# Variants of an antibody Fv against 5-aminolevulic acid synthase

A phenylalanine, set in a helix among leucines and valines, marks the site considered here on 5-aminolevulic acid synthase from Rhodobacterales. The site also includes a short strand, a proline-containing loop and outlying glutamates. All structures and binding outcomes below are computational predictions, and none was measured.

Target sequence: MGRKTMRTAGILAAVLWAGIAQAQDVPVETGVNGGSAVSLYLHPFLTPEEVSTLRVVASNEQALSLFVSSRSGHAALAVSPEDGFVRSGAPVPSAVALGDLPDAAAARMAALAECDKLRKGAAPCVVVLEVAPSS

Starting Fv sequence: VH: EVQLVQSGAEVKKPGASVKVSCKASGYTFRSHFIHWVRQAPGQGLEWIGYIVPQNGRTTYRRKFQGRVTMTADTSTSTVYMELSSLRSEDTAVYYCARDSIFSLAFGMWGQGTLVTVSS VL: DVQVTQSPSSLSASVGDRVTITCRSSQSIDDSDPYNSLSWYLHKPGKAPQLLIYEASKRAGGVPDRFSGSGSGTDFTLTISSLQPEDFATYYCQQSDIDLNTFGQGTKVEIK

Predicted starting complex, target first:
């Protein structure tokens, strides 16, 4: 954990409204899976089952293939903190996995926008998984 | 809120084709696979295949290879299953079903479409 | 091809009974792997199937506590601890992997 006490750097977004940015640093696990770079953002609201699922996607090439269509595309999974994405097999409409996007920003923005439209809770959606080309 | 609504019943002759639609609502269409399952009279459930709406990738049970085609139209949030060279054995109720994210269980089903193949 | 066999094909039971249905798969299943898993469904005539259990033992949302799943490897069990009137239906197990889904032949649970 580098000294990402970039409080000064983080102020730009947090000051606006997102006093949300008072959130603690989120642990990040990174790896390479089948020619893709995978980043897991292990937010405290995630259940053990959800964390286990993300780790399977990060380490199992076949599992990742259900998420991304090509190695040249970017993908993101956005989740509402209150709704999650694994809730006893029940549909979670706000959980959004989108791939084949041209860059990381596009993937994050698209997934977050759709998740925020559908979330039941007040807290904004966050990205819990990102996939990028590895090269 | 999450719904899969299928097209109405069809009556076809042997050798014809049928195209059944499944319109999704209440969730992000591209984020989930759509599976097709059928049940012939007096029989159990039989899986046909799936389509990935995000990229159009399909996987079909070997028995249906060459006779089934699945497509997705993201602008209307609709999946189609076309079955050709129909036989009387293809008489069945056809269901579309949605998986959960990162799960192969079918948590949401359409209401079913009866396809009758008779001479 | 994977074969999935349920037992019994049918059974008769009364409200309040404990009911056990078994499912055997020709392919070994790891219940912790969502990409090679076993699920249970309830199906009534004229209605769509309903997911009861996924990943061998996890109860789907909205499914009452009287339904439970267990097992590993090739042998799996659905148990209804105290049968209710709405539970008279046909039950299917399903083996799933990414490229193949196979349903058991079904178990009809009848009143009396």
């Amino acid at each position: 954990m580098g000294r990402k006490t970039m409080r000064t750097a983080g102020i730009l977004a947090a000051v606006l409204w997102a006093g949300i940015a008072q959130a603690q640093d989120v642990p990040v696990e990174t790896g390479v899976n089948g020619g893709s770079a995978v980043s897991l953002y292990l937010h405290p609201f995630l259940t053990p089952e959800e964390v286990s699922t993300l780790r399977v996607v990060a380490s199992n090439e076949q599992a990742l293939s259900l998420f991304v269509s090509s190695r040249s595309g970017h993908a993101a999974l956005a989740v509402s903190p209150e709704d999650g994405f694994v809730r006893s097999g029940a549909p979670v409409p706000s959980a959004v996995a989108l791939g084949d996007l041209p860059d990381a920003a596009a993937a994050r923005m698209a997934a977050l926008a759709e998740c925020d439209k559908l979330r039941k809770g007040a807290a904004p959606c966050v990205v819990v998984l990102e996939v990028a080309p590895s090269s | 809120e999450v719904q899969l609504v299928q097209s109405g019943a069809e009556v076809k002759k042997p050798g014809a084709s049928v195209k059944v639609s499944c319109k999704a609502s209440g969730y992000t269409f591209r984020s989930h696979f759509i599976h097709w399952v059928r049940q012939a009279p007096g029989q159990g459930l039989e899986w046909i295949g799936y389509i990935v709406p995000q990229n159009g990738r399909t996987t079909y049970r070997r028995k249906f290879q060459g006779r089934v085609t699945m497509t997705a139209d993201t602008s209307t949030s609709t999946v189609y299953m076309e079955l050709s060279s129909l036989r009387s054995e293809d008489t069945a109720v056809y269901y579309c079903a949605r998986d959960s994210i990162f799960s192969l269980a079918f948590g949401m089903w359409g209401q079913g479409t009866l396809v009758t193949v008779s001479s | 091809d994977v074969q999935v066999t349920q037992s019994p094909s049918s059974l008769s039971a009364s409200v309040g009974d404990r009911v056990t249905i078994t499912c055997r798969s020709s392919q070994s299943i790891d219940d912790s792997d969502p990409y090679n898993s076993l699920s249970w469904y309830l199906h009534k005539p004229g209605k769509a199937p309903q997911l009861l259990i996924y990943e061998a033992s996890k109860r789907a949302g909205g499914v009452p506590d009287r339904f439970s799943g267990s097992g590993s490897g090739t042998d799996f069990t659905l148990t209804i601890s105290s049968l209710q009137p709405e539970d008279f239906a046909t039950y299917y197990c399903q083996q799933s992997d990414i490229d193949l889904n196979t349903f058991g032949q079904g178990t009809k649970v009848e009143i009396k």

Residues are numbered sequentially along each chain, without an antibody numbering scheme. Each variant was compared with the parent sequence, meaning the best design up to that point.

1. The heavy-chain I101V variant had predicted binding on par with that of the parent sequence. In CDR-H3, isoleucine had rested against target A95, whereas the shorter valine met target F67. Both side chains are branched and nonpolar, so one hydrophobic contact probably stood in for another. The mutation was not carried forward.

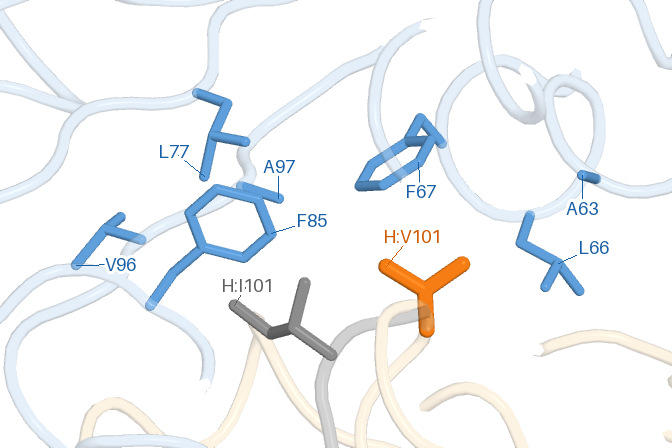
Heavy-chain I101V is shown near target F67, L77 and A97, with the old side chain in gray, the new one in orange and target residues in blue. These views use one predicted model apiece and draw its polar contacts as dashes; the text counts only contacts that most of the models share.

2. Relative to the parent sequence, heavy-chain S31L was predicted to disfavor complex formation strongly. This CDR-H1 serine had formed a hydrogen bond with the backbone of target A97, in the strand, and with leucine the Fv could not be placed reliably. Leucine lacks the hydroxyl and may also have been too bulky for so close an approach. Serine was retained.

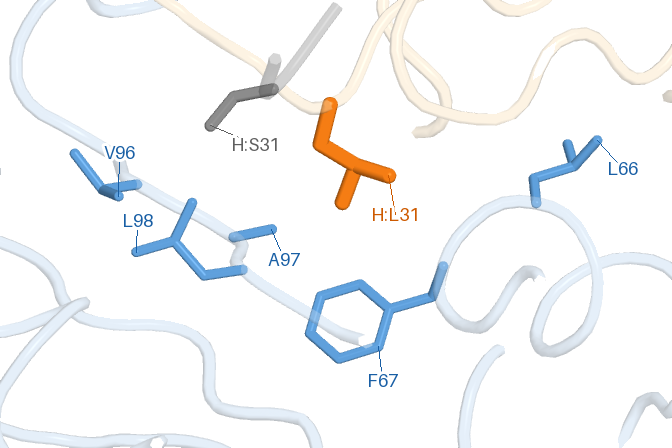
Heavy-chain S31L is shown beside target V96, A97 and L98.

3. Once heavy-chain F102V + light-chain K58N were in the sequence, computed affinity was far lower. Heavy-chain F102, in CDR-H3, had occupied a pocket formed by target T53, V57, F67, L77 and F85, while light-chain K58, in CDR-L2, had made a salt bridge with target E49. The variant yielded no dependable binding geometry. Valine would fill less of the pocket and asparagine would remove the charge pairing, but their effects could not be separated. Neither mutation was kept.

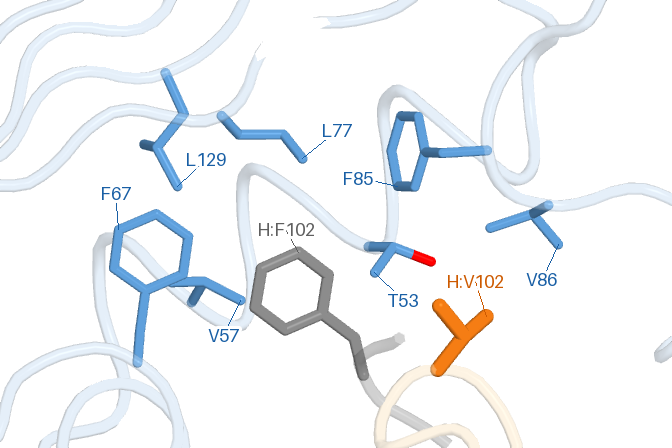
Heavy-chain F102V is overlaid on the parent pose among target T53, V57, F67, L77 and F85.

4. With heavy-chain S31Y included, the binder was expected to underperform the parent sequence by a wide margin. Tyrosine replaced the serine that bonded to the backbone of target A97, and no convincing complex emerged. Although tyrosine has a hydroxyl, it carries it at the far end of a large ring. Together with the leucine result, this suggested a need for a small side chain with a short polar reach, and serine stayed.

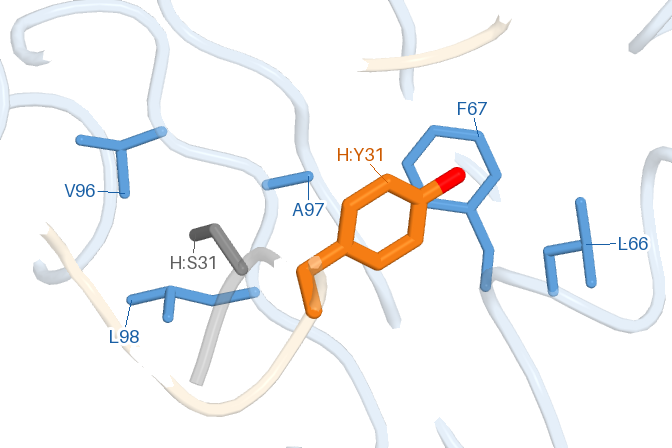
Heavy-chain S31Y is shown with target L66, F67 and A97.

5. The heavy-chain G26M mutation was classified as affinity-reducing in the prediction. This CDR-H1 glycine had only grazed target P93, and methionine found no steady partner. Heavy-chain V2 and T28 lost their packing against target P93 and V96, respectively, and heavy-chain Q54 lost its hydrogen bond to the target G99 backbone. New contacts elsewhere, with target L66, G89 and P91, apparently did not compensate. Glycine permits unusual backbone angles, so replacing it may have shifted the loop. The parent sequence was retained.

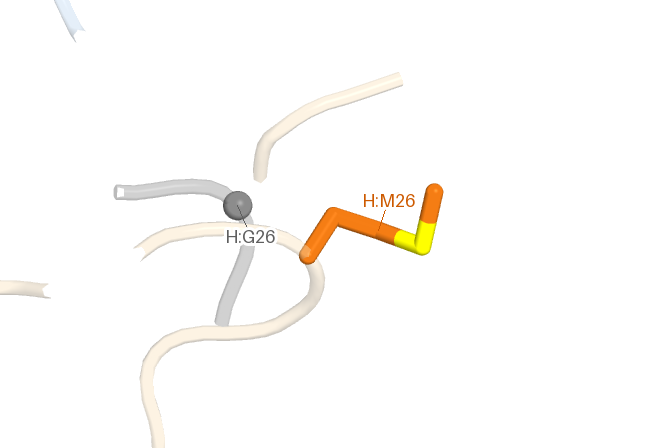
Heavy-chain G26M is shown with no target residue close enough to be drawn.

6. For the heavy-chain F102R variant, modelled binding was much weaker than that of the parent sequence. The aromatic ring had nestled among target V57, F67, L77 and their neighbors, whereas the arginine variant had no trustworthy placement. Burying a charge in this largely nonpolar pocket would probably be costly, even with target E49 in the vicinity. Phenylalanine was kept.

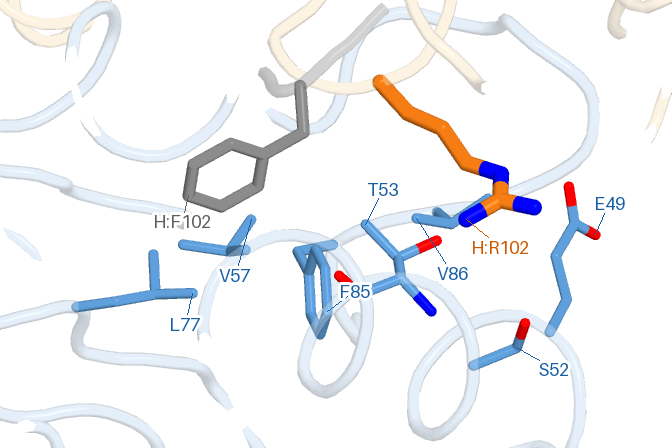
Heavy-chain F102R is overlaid on the parent pose near target E49, T53, V57, L77 and F85.

7. Compared with the parent sequence, heavy-chain R30T + light-chain G61S seemed, by computation, to hinder complex formation severely. Heavy-chain R30, in CDR-H1, had lain against target L98, and light-chain G61, in CDR-L2, had shared a backbone-to-backbone hydrogen bond with target S88. The new complex was too uncertain for its contacts to be read. Threonine may have been too short, or serine may have disturbed the backbone fit, but neither could be singled out. Both were discarded.

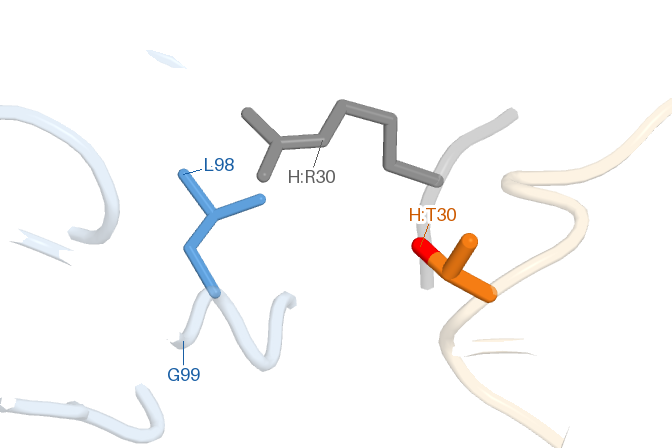
Heavy-chain R30T is shown beside target L98 and G99.

8. Once light-chain K58Y was in the sequence, predicted affinity was lower. Tyrosine still touched target E49 but could not reproduce the lysine's salt bridge. Elsewhere, heavy-chain R98 gained contact with target P91, and heavy-chain R30 lost contact with target L98. The likeliest inference was that packing alone could not replace a positive charge beside this glutamate. Lysine remained.

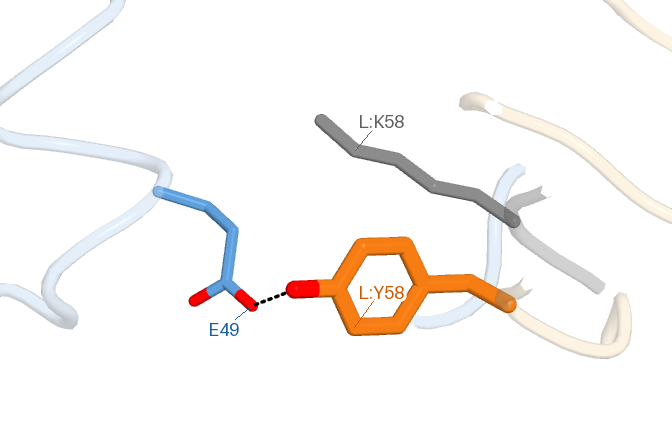
Light-chain K58Y is shown next to target E49.

9. With heavy-chain G107F included, the binder was expected to outbind the parent sequence. This CDR-H3 glycine had scarcely reached target G89, whereas phenylalanine lay against target P91. Aromatic rings pack well on proline, which plausibly explained the gain. Light-chain G61 also acquired a backbone hydrogen bond with target G89, although heavy-chain Y27, N55 and F102 lost contact with target P93, S69 and V57, respectively. This variant became the parent sequence.

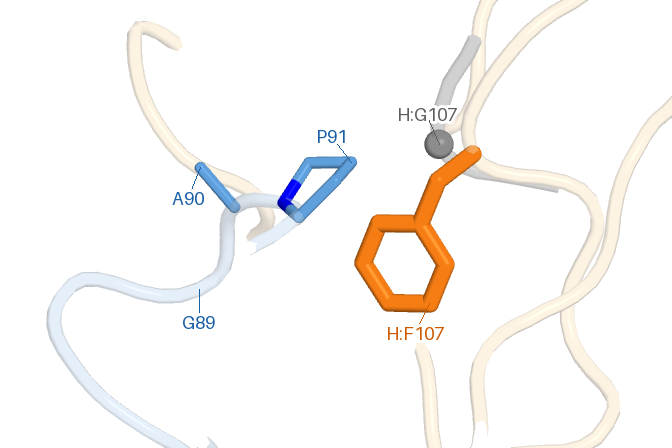
Heavy-chain G107F is shown beside target G89, A90 and P91.

10. The heavy-chain T28S mutation was computed to be strongly affinity-enhancing. In the parent sequence, this CDR-H1 threonine touched target V96 and E114 and formed a hydrogen bond with E114. Serine did the same, so the local contacts did not explain the large gain. Removing a methyl group may have let the Fv settle differently: heavy-chain I101 reached target A97, light-chain Y54 gained a hydrogen bond to target E49, and light-chain E55 no longer lay near that like charge. Packing was lost between heavy-chain F102 and target F85, and between light-chain I98 and target A63. The mutation was carried forward.

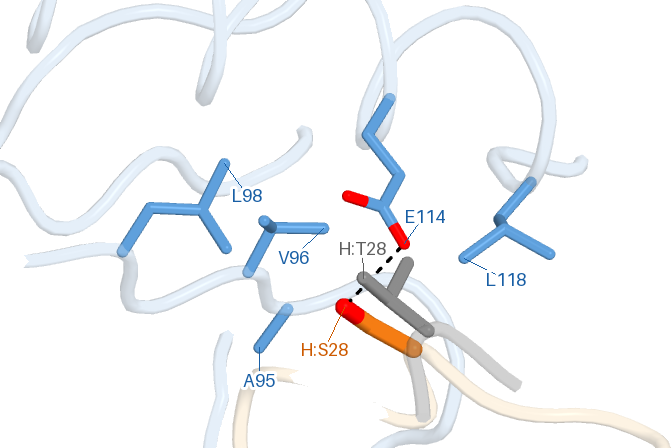
Heavy-chain T28S is shown with target V96, E114 and L118.

11. The heavy-chain S28R variant showed far weaker predicted binding than the parent sequence. Serine had fitted against target V96 while bonding to target E114, but arginine left the complex without a reliable arrangement. Although arginine can pair with glutamate, the space here probably suited only a short side chain, consistent with serine's advantage over threonine. Serine was retained.

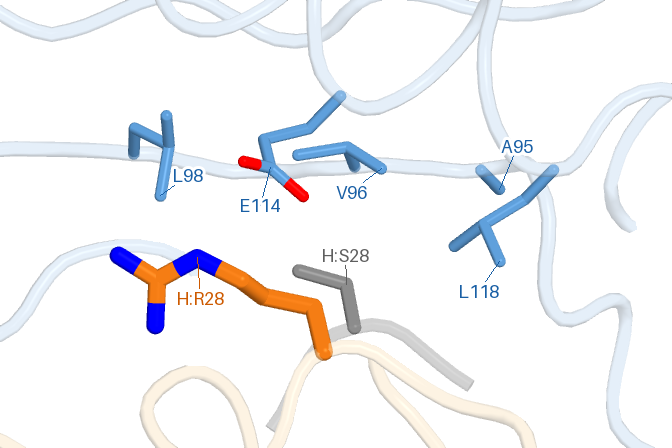
Heavy-chain S28R is shown with target V96, L98 and E114.

12. Relative to the parent sequence, light-chain I29L + I98V seemed to leave modelled complex formation essentially unaffected. Light-chain position 29, in CDR-L1, made no lasting target contact with either side chain. At light-chain position 98, in CDR-L3, contact shifted from target L66 to target Q62. Both conservative changes preserved nonpolar character, which may explain why the pair was tolerated. Neither was adopted.

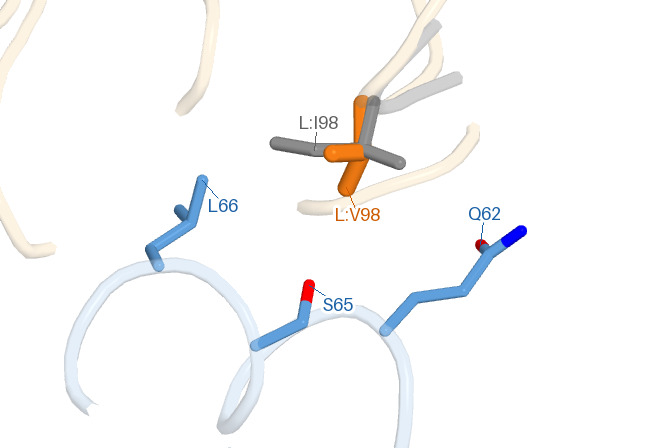
Light-chain I98V is shown near target Q62, S65 and L66.

13. Once heavy-chain V52N was in the sequence, predicted affinity was about the same. Neither valine nor asparagine at this CDR-H2 position engaged the target steadily, so the change in polarity probably mattered little. Nearby, heavy-chain Q54 gained a hydrogen bond to the target A97 backbone without evident benefit. The parent sequence stayed as it was.

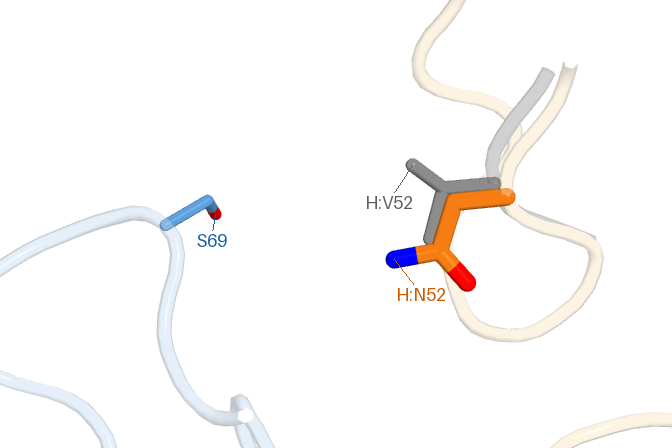
Heavy-chain V52N is shown near target S69.

14. With heavy-chain V52N + L104F included, the binder was expected to outbind the parent sequence. In CDR-H3, leucine had only brushed target L66, whereas phenylalanine packed against it. Heavy-chain N52 made marginal contact with the same residue, where valine had made no steady contact. Heavy-chain Q54 again bonded to target A97, heavy-chain F102 traded target V86 and A90 for V57 and F67, and heavy-chain I101 lost target L77. Because V52N alone had been neutral, the broader nonpolar surface of phenylalanine probably supplied the gain, although it may have depended on the asparagine. Both mutations were kept.

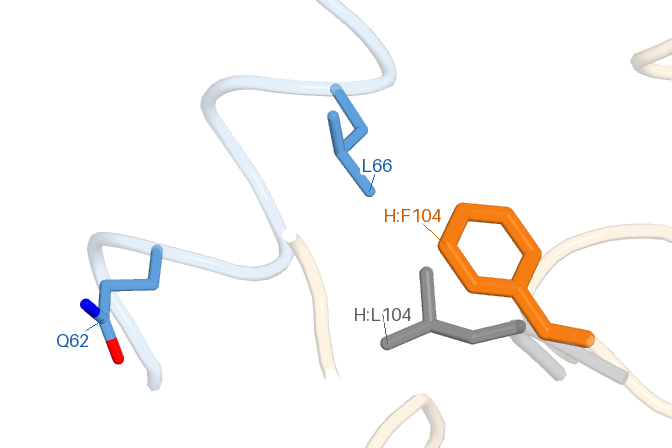
Heavy-chain L104F is shown beside target Q62 and L66.

The best design overall carried heavy-chain T28S + V52N + L104F + G107F, with an unchanged light chain. Its interface was modelled with confidence, and its predicted binding was far better than that of the starting Fv.

Final Fv sequence: VH: EVQLVQSGAEVKKPGASVKVSCKASGYSFRSHFIHWVRQAPGQGLEWIGYINPQNGRTTYRRKFQGRVTMTADTSTSTVYMELSSLRSEDTAVYYCARDSIFSFAFFMWGQGTLVTVSS VL: DVQVTQSPSSLSASVGDRVTITCRSSQSIDDSDPYNSLSWYLHKPGKAPQLLIYEASKRAGGVPDRFSGSGSGTDFTLTISSLQPEDFATYYCQQSDIDLNTFGQGTKVEIK

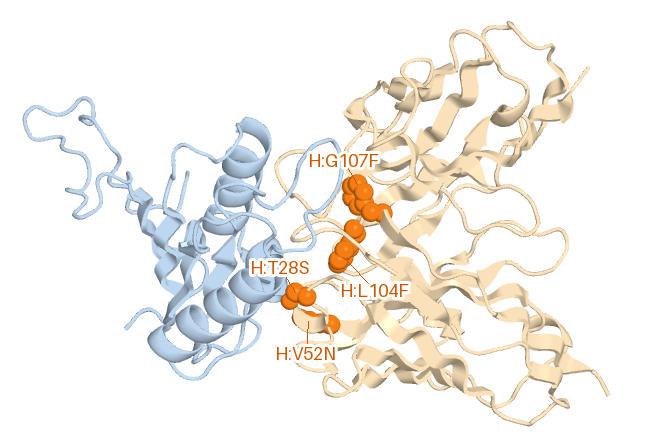
The final complex is shown with the target in pale blue, the binder in pale orange and the side chains that differ from the start as orange spheres.

For this target, the predictions favored an aromatic CDR-H3: heavy-chain F102 in the pocket around target F67, heavy-chain F104 against target L66, and heavy-chain F107 over target A90 and P91. They favored small polar side chains in CDR-H1, with heavy-chain S28 bonding to target E114 and heavy-chain S31 to the target A97 backbone. A positive charge at light-chain position 58 suited target E49, while heavy-chain position 101 and light-chain position 98 tolerated a smaller aliphatic residue. The changes to avoid were bulk at heavy-chain positions 28 and 31, a positive charge in the hydrophobic pocket, methionine in place of heavy-chain G26, and loss of the salt bridge to target E49.